Editing an antibody against a MerR-type domain

A tryptophan on a helix is the only aromatic residue in this site, which also includes a neighbouring loop and a glutamate-rich helix. The target is an HTH merR-type domain-containing protein from Chloroflexota, and the binder is an antibody Fv. All structures here are computed, so every effect on binding is a prediction rather than a measurement.

Target sequence: MPIRINGSIYYRTAEAARIAGVSRSTLLRWVEKGIIEDTPRRDRRGWRLFTEEAVKEIKREASTVEESEQCGRVSGRQ

Starting design: VH: EVQLQQSGAELVKPGASVKLSCTASGFTLTYLAVHWVKQRPEQGLEWIGRIGLNTGDAKYDPKFQGKATITADTSSNSAYLQLSSLTSEDTAVYYCSRVSLTGALEYWGQGTLVTVSA VL: DIQMTQSPSSLSASLGGKVTITCKASQDIDKWLAWYQHKPGKGPRLLIHYGSNLQPGIPSRFSGSGSGRDYSFSISNLEPEDIATYYCLQTDSLATFGGGTKLEIK

Folding the sequences together gives this model.
């Protein structure tokens, strides 16, 4: 469920991962490895808040990698 | 159309400092780390460090602690590498790169030659 | 910090032949390893990520394999444009390049 703060939309880690199409553990591994920077925003309990823009970018990047790996198999000849 | 454009060649004196820039076009440098790499012909490629643009958190190879400072400016879509107390050992081509979700350095700038000469 | 030992430092091979380059890490890097081609006057070019995954647009004559500490990279059907220096890069903990392998075609 998105979280609105001052008119901006944010997602916690589980929702961010779901929208990006990856597991929560994969998203956290990317943060731990320094691939994706740790988000600067936290809620009042200290949980990560990803911006809507961040989640869109992660989703696009994840989809691009997935498409590239599938490109080696011609699947459009049905 | 993802491009990293680096600043032009530098000719500098020993003991000075230099600040190199890396500006992205075709994407925003906000969430995936930017890395800096040194290339000397006889030494090959050396990893200098990386930065998270929003946090400003930089990590360095121990060999570059105290030599290199990596910073970023999200408003200009840029990352920077500052080299201090320059010596002839710092004469090299310096590359910026953006990591991909695979963990590999996928997108590369064209490189900036720094020449340290008296 | 993780050390990367790349072998050989240089090699020479015939057109149409096959070469193999190795990298050994000082600790298990769980396939967080990539292979790059570097030619003078150009930035490095990513060939293979995560040990064995070929980048889009890279010919299938390039391949990578390995796990743990030990990784291999091969080029088959060598072509003149393969003259370059090749590097491995680990990104499991910070990052470390191998020493490089200069490939010449005789």

Numbering runs sequentially along each chain, and antibody residues are marked heavy or light. Each mutant is built on, and compared with, the best design so far.

Problem: Heavy Gly52, in CDR-H2, only grazes target Glu37. What happens with Gly52 to Lys?

Solution: The edit is predicted to impair binding severely, and the starting design stays. No reliable pose emerges, so the new contacts are unknown. Although lysine complements glutamate in charge, the loop may need glycine's small size or backbone freedom.

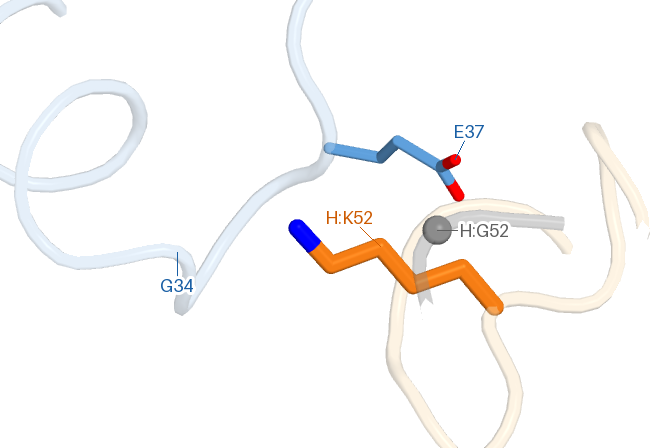
Heavy Gly52 to Lys near target Gly34 and Glu37, with the old side chain gray, the new one orange and target residues blue. Dashes in these pictures mark polar contacts in a single prediction; the description keeps to bonds found in a majority of the models.

Problem: Heavy Thr30, in CDR-H1, has no consistent target contact. How does Thr30 to Ser fare?

Solution: The modelled interaction gets stronger, and the edit is carried forward. Serine merely brushes target Glu37 and Glu57, too little to explain the gain. Removing a methyl group may help the loop settle.

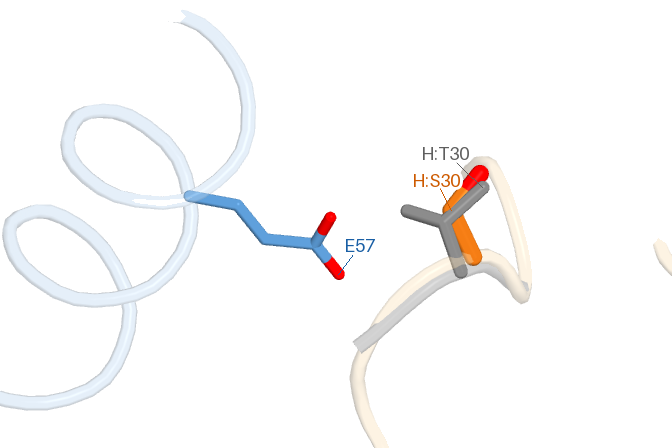
Heavy Thr30 to Ser, with target Glu57.

Problem: The backbone of heavy Leu53, in CDR-H2, hydrogen-bonds to target Glu37. What follows from Leu53 to Pro?

Solution: This mutant is predicted to boost binding and becomes the best design so far. Proline loses the bond and hardly meets Glu37. Its ring may instead hold the loop in a shape that suits the target.

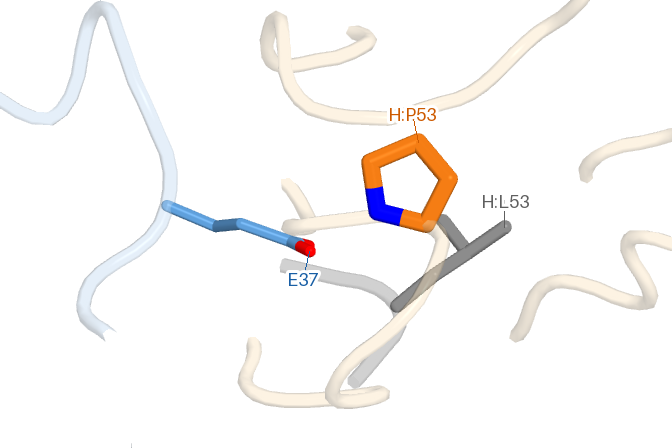
Heavy Leu53 to Pro, with target Glu37.

Problem: Heavy Leu32, in CDR-H1, rests against target Ile35 and Glu61. What does Leu32 to Gln do?

Solution: It is predicted to weaken binding and is dropped. Glutamine keeps only the Glu61 contact, and heavy Arg50 leaves target Gly34. A polar amide probably suits the neighbourhood of an isoleucine less well than leucine does.

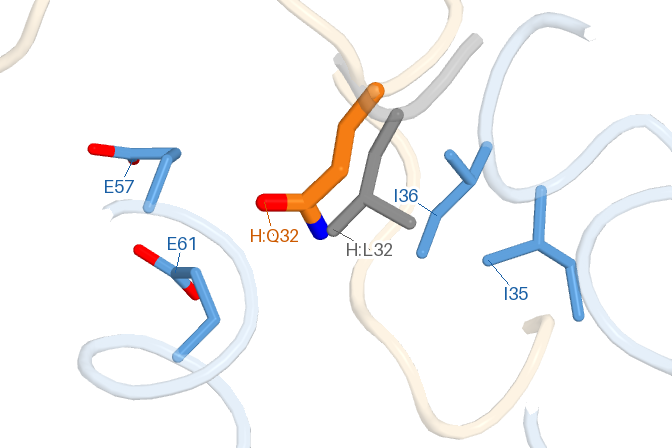
Heavy Leu32 to Gln, with target Ile35, Ile36, Glu57 and Glu61.

Problem: Heavy Ala33, in CDR-H1, forms a backbone-to-backbone hydrogen bond with target Ile35. What comes of Ala33 to Trp?

Solution: The edit is predicted to be tolerated, without a clear gain, so alanine stays. Tryptophan keeps that bond, lies along target Gly34 through Glu37 and hydrogen-bonds to the Ile36 backbone. However, heavy Tyr31 stops packing against Glu37, heavy Asn54 loses a hydrogen bond to it, and heavy Arg50 leaves Gly34. Gains and losses seem to cancel.

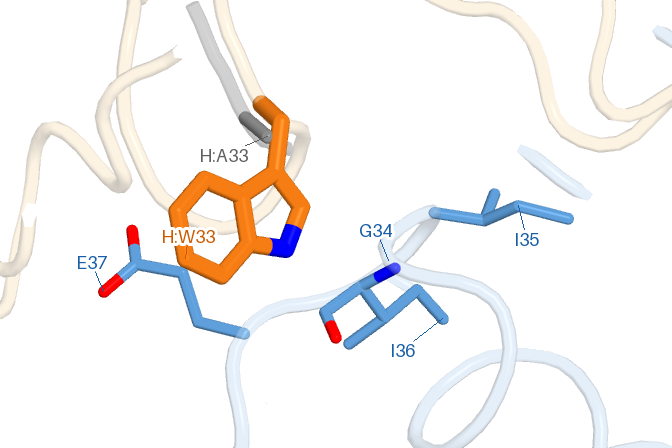
Heavy Ala33 to Trp, with target Gly34, Ile35, Ile36 and Glu37.

Problem: Light Pro56, in CDR-L2, skims target Ser68. How does Pro56 to Leu compare?

Solution: Predicted binding stays about the same, and proline is retained. Leucine touches Ser68 just as faintly. Heavy Arg50 again leaves target Gly34, which suggests that this contact is dispensable.

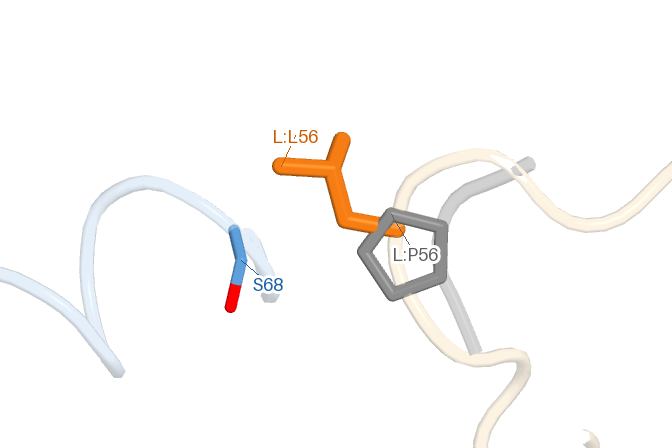
Light Pro56 to Leu, with target Ser68.

Problem: Light Leu54, also in CDR-L2, makes no lasting contact with the target. What is the effect of Leu54 to Phe?

Solution: The modelled interaction is essentially unchanged, so the edit is left out. The aromatic ring finds no steady partner either.

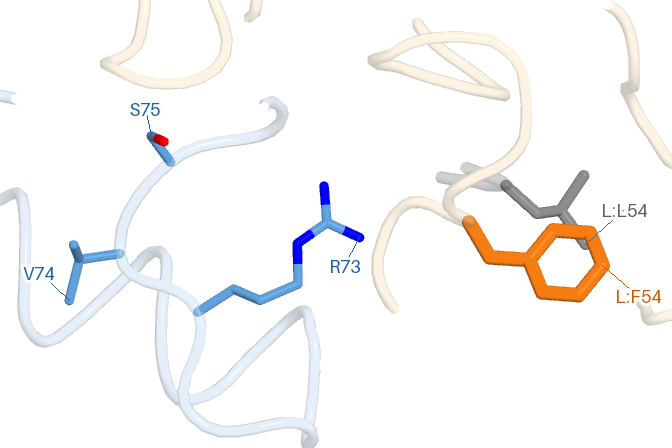
Light Leu54 to Phe, with target Arg73, Val74 and Ser75.

Problem: Heavy Tyr31, in CDR-H1, pairs backbones with target Glu37 and packs against Glu37, Glu53, Ala54 and Glu57. What happens with Tyr31 to Phe?

Solution: This mutant is predicted to bind about equally well, and tyrosine stays. Phenylalanine preserves the backbone bond and now packs against target Ile36, Glu57 and Ile58. The hydroxyl appears unnecessary, perhaps because the bare ring finds hydrophobic partners.

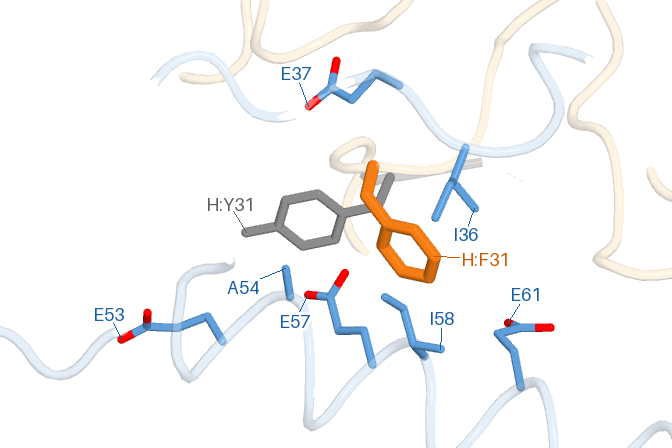
Heavy Tyr31 to Phe, with target Ile36, Glu37, Glu53, Ala54, Glu57, Ile58 and Glu61.

Problem: Heavy Pro53 makes only glancing contact with target Glu37. How does Pro53 to His fare?

Solution: The edit is predicted to diminish binding, so proline remains. Histidine restores the backbone hydrogen bond to Glu37. Both leucine and histidine make that bond yet trail proline, suggesting that loop shape matters more here.

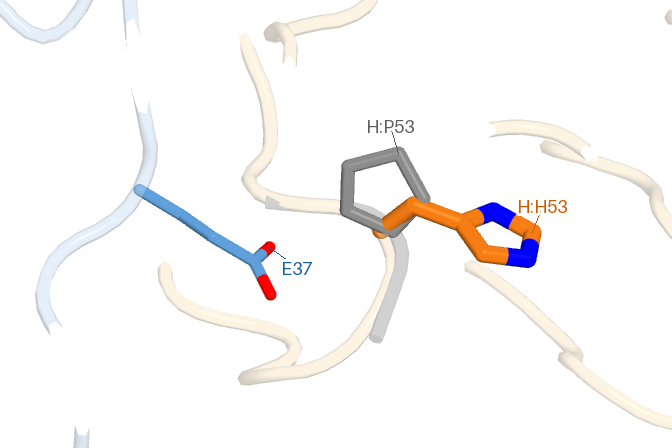
Heavy Pro53 to His, with target Glu37.

Problem: Heavy Thr55, in CDR-H2, lies against target Glu37 and hydrogen-bonds to it through the backbone. What does Thr55 to Pro do?

Solution: The modelled interaction gets much weaker, and the mutant is discarded. Proline still touches Glu37 but has no backbone NH to donate. Heavy Asn54 also loses packing and a hydrogen bond with Glu37, and light Trp32 parts from target Arg29. The ring probably distorts the turn that holds the glutamate.

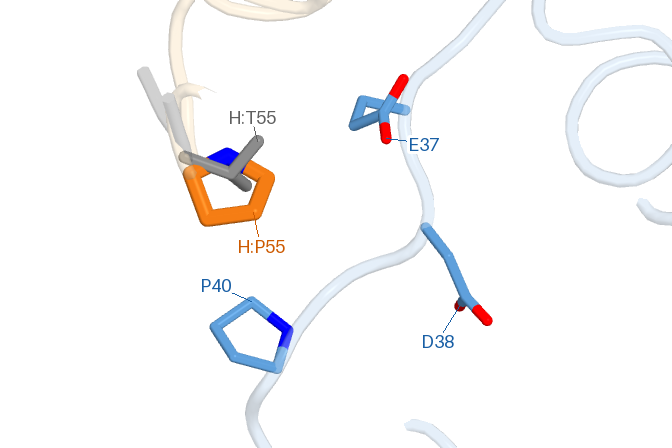
Heavy Thr55 to Pro, with target Glu37, Asp38 and Pro40.

Problem: Light Ser52, in CDR-L2, has no regular partner on the target. What follows from Ser52 to Gly?

Solution: The edit is predicted to be neutral and is not adopted. Glycine makes no steady contact either, so there is probably little at stake.

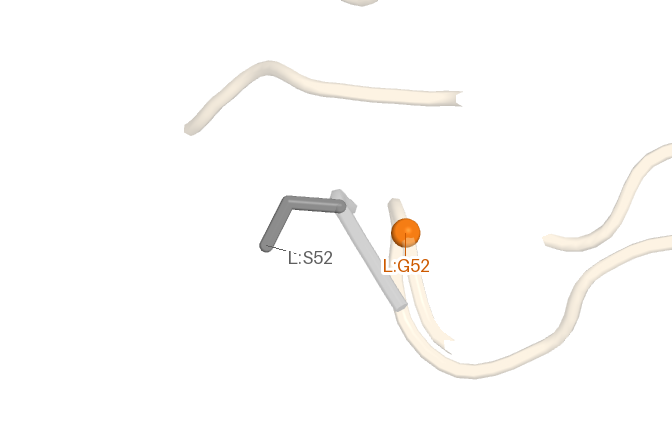
Light Ser52 to Gly, with no target residue close enough to draw.

Problem: Light Asn53, in CDR-L2, brushes target Glu69 and Arg73. How does Asn53 to Gln compare?

Solution: Predicted binding holds level, and asparagine stays. The longer amide has no consistent contact, so the original faint ones likely contribute little.

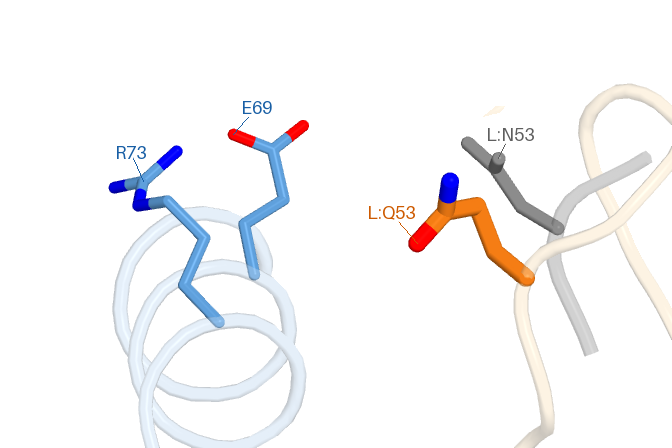
Light Asn53 to Gln, with target Glu69 and Arg73.

Problem: Heavy Asn54, in CDR-H2, packs against target Glu37 and hydrogen-bonds to it through backbone and side chain. What comes of Asn54 to Pro?

Solution: It is predicted to be highly damaging and is set aside. Proline keeps the packing but none of the hydrogen bonding. Heavy Thr55 gains contact with target Pro40, while heavy Tyr31 loses its packing against Glu37 and heavy Arg50 leaves target Gly34. The carboxylate probably needs the donors that proline removes.

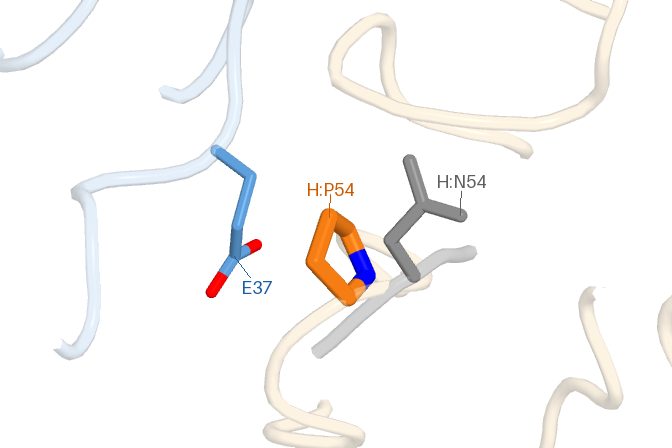
Heavy Asn54 to Pro, with target Glu37.

Problem: Heavy Ser100, in CDR-H3, scarcely reaches target Ile35. What is the effect of Ser100 to Arg?

Solution: This edit is predicted to strengthen binding and is carried forward. Arginine forms a salt bridge with target Glu61, which heavy Arg98 also engages. A long, positive side chain suits this acidic helix, apparently outweighing the loss of contact between heavy Leu32 and Ile35.

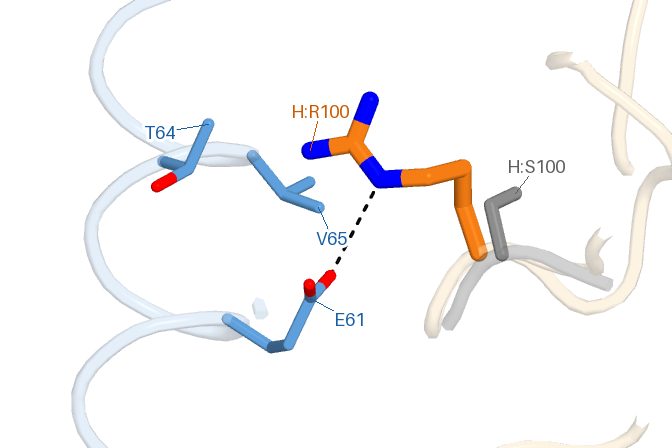
Heavy Ser100 to Arg, with target Glu61, Thr64 and Val65.

Problem: Heavy Arg100 pairs with target Glu61. What happens with Arg100 to Asn?

Solution: The modelled interaction gets weaker, so arginine stays. Asparagine loses the salt bridge and only grazes target Ile35, although heavy Leu32 regains its contact there. Like serine, it presumably lacks the reach and charge that Glu61 favors.

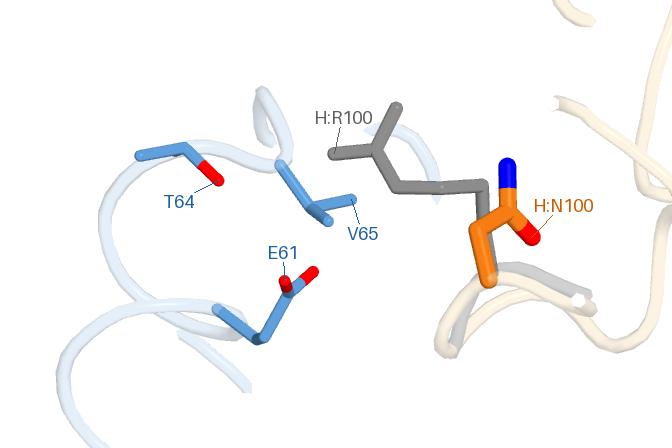
Heavy Arg100 to Asn, with target Glu61, Thr64 and Val65.

Problem: Heavy Val99, in CDR-H3, sits against target Ile35. How does Val99 to Met fare?

Solution: The edit is predicted to impair binding greatly, and valine is kept. Methionine still meets Ile35, and contacts even appear elsewhere: heavy Leu32 with Ile35, heavy Thr102 with target Val65, and a salt bridge from heavy Arg98 to target Glu57. The contacts do not explain the drop, though compact, branched valine may support the loop better.

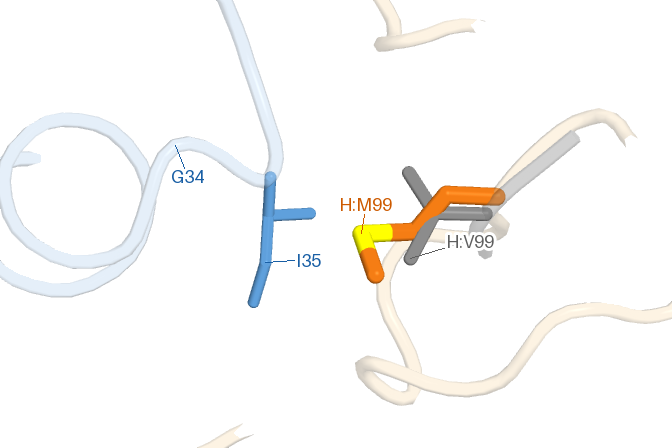
Heavy Val99 to Met, with target Gly34 and Ile35.

The best design overall carries heavy Thr30 to Ser, Leu53 to Pro and Ser100 to Arg. It is predicted to bind far more strongly than the starting design, with a confidently modelled interface.

Final design: VH: EVQLQQSGAELVKPGASVKLSCTASGFTLSYLAVHWVKQRPEQGLEWIGRIGPNTGDAKYDPKFQGKATITADTSSNSAYLQLSSLTSEDTAVYYCSRVRLTGALEYWGQGTLVTVSA VL: DIQMTQSPSSLSASLGGKVTITCKASQDIDKWLAWYQHKPGKGPRLLIHYGSNLQPGIPSRFSGSGSGRDYSFSISNLEPEDIATYYCLQTDSLATFGGGTKLEIK

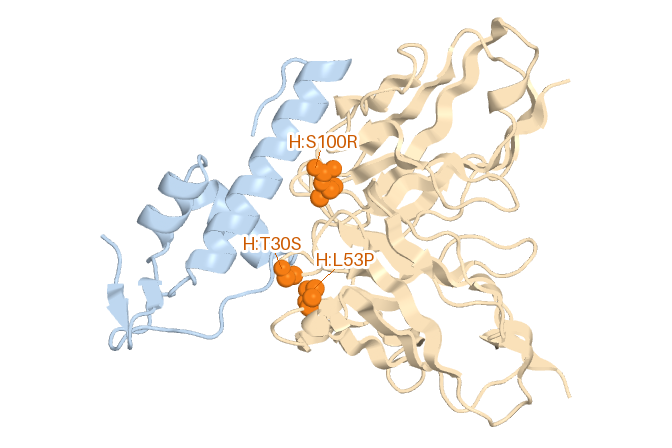
The whole final complex, with the target pale blue, the binder pale orange and side chains that differ from the start as orange spheres.

The predictions favor a binder that surrounds target Glu37 with hydrogen-bond donors from heavy Asn54 and Thr55, in a loop with glycine at heavy 52 and proline at heavy 53. Heavy 31 and 33 pair backbones with the target loop, and either tyrosine or phenylalanine serves at heavy 31. Target Glu61 favors positive charge, supplied by heavy Arg98 and Arg100, and the small serine is preferred to threonine at heavy 30.

Target Ile35 and Ile36 suit hydrophobic partners such as heavy Val99 and Leu32. Heavy Leu101 against target Trp30, and light Trp32 and Asp92 against target Lys33, also hold the modelled interface, though no edit tests them. The predictions argue most strongly against lysine at heavy 52, proline at heavy 54 or 55 and methionine at heavy 99. They also disfavor glutamine at heavy 32, histidine at heavy 53 and short, neutral side chains at heavy 100, while the edits tried in light CDR-L2 make little difference.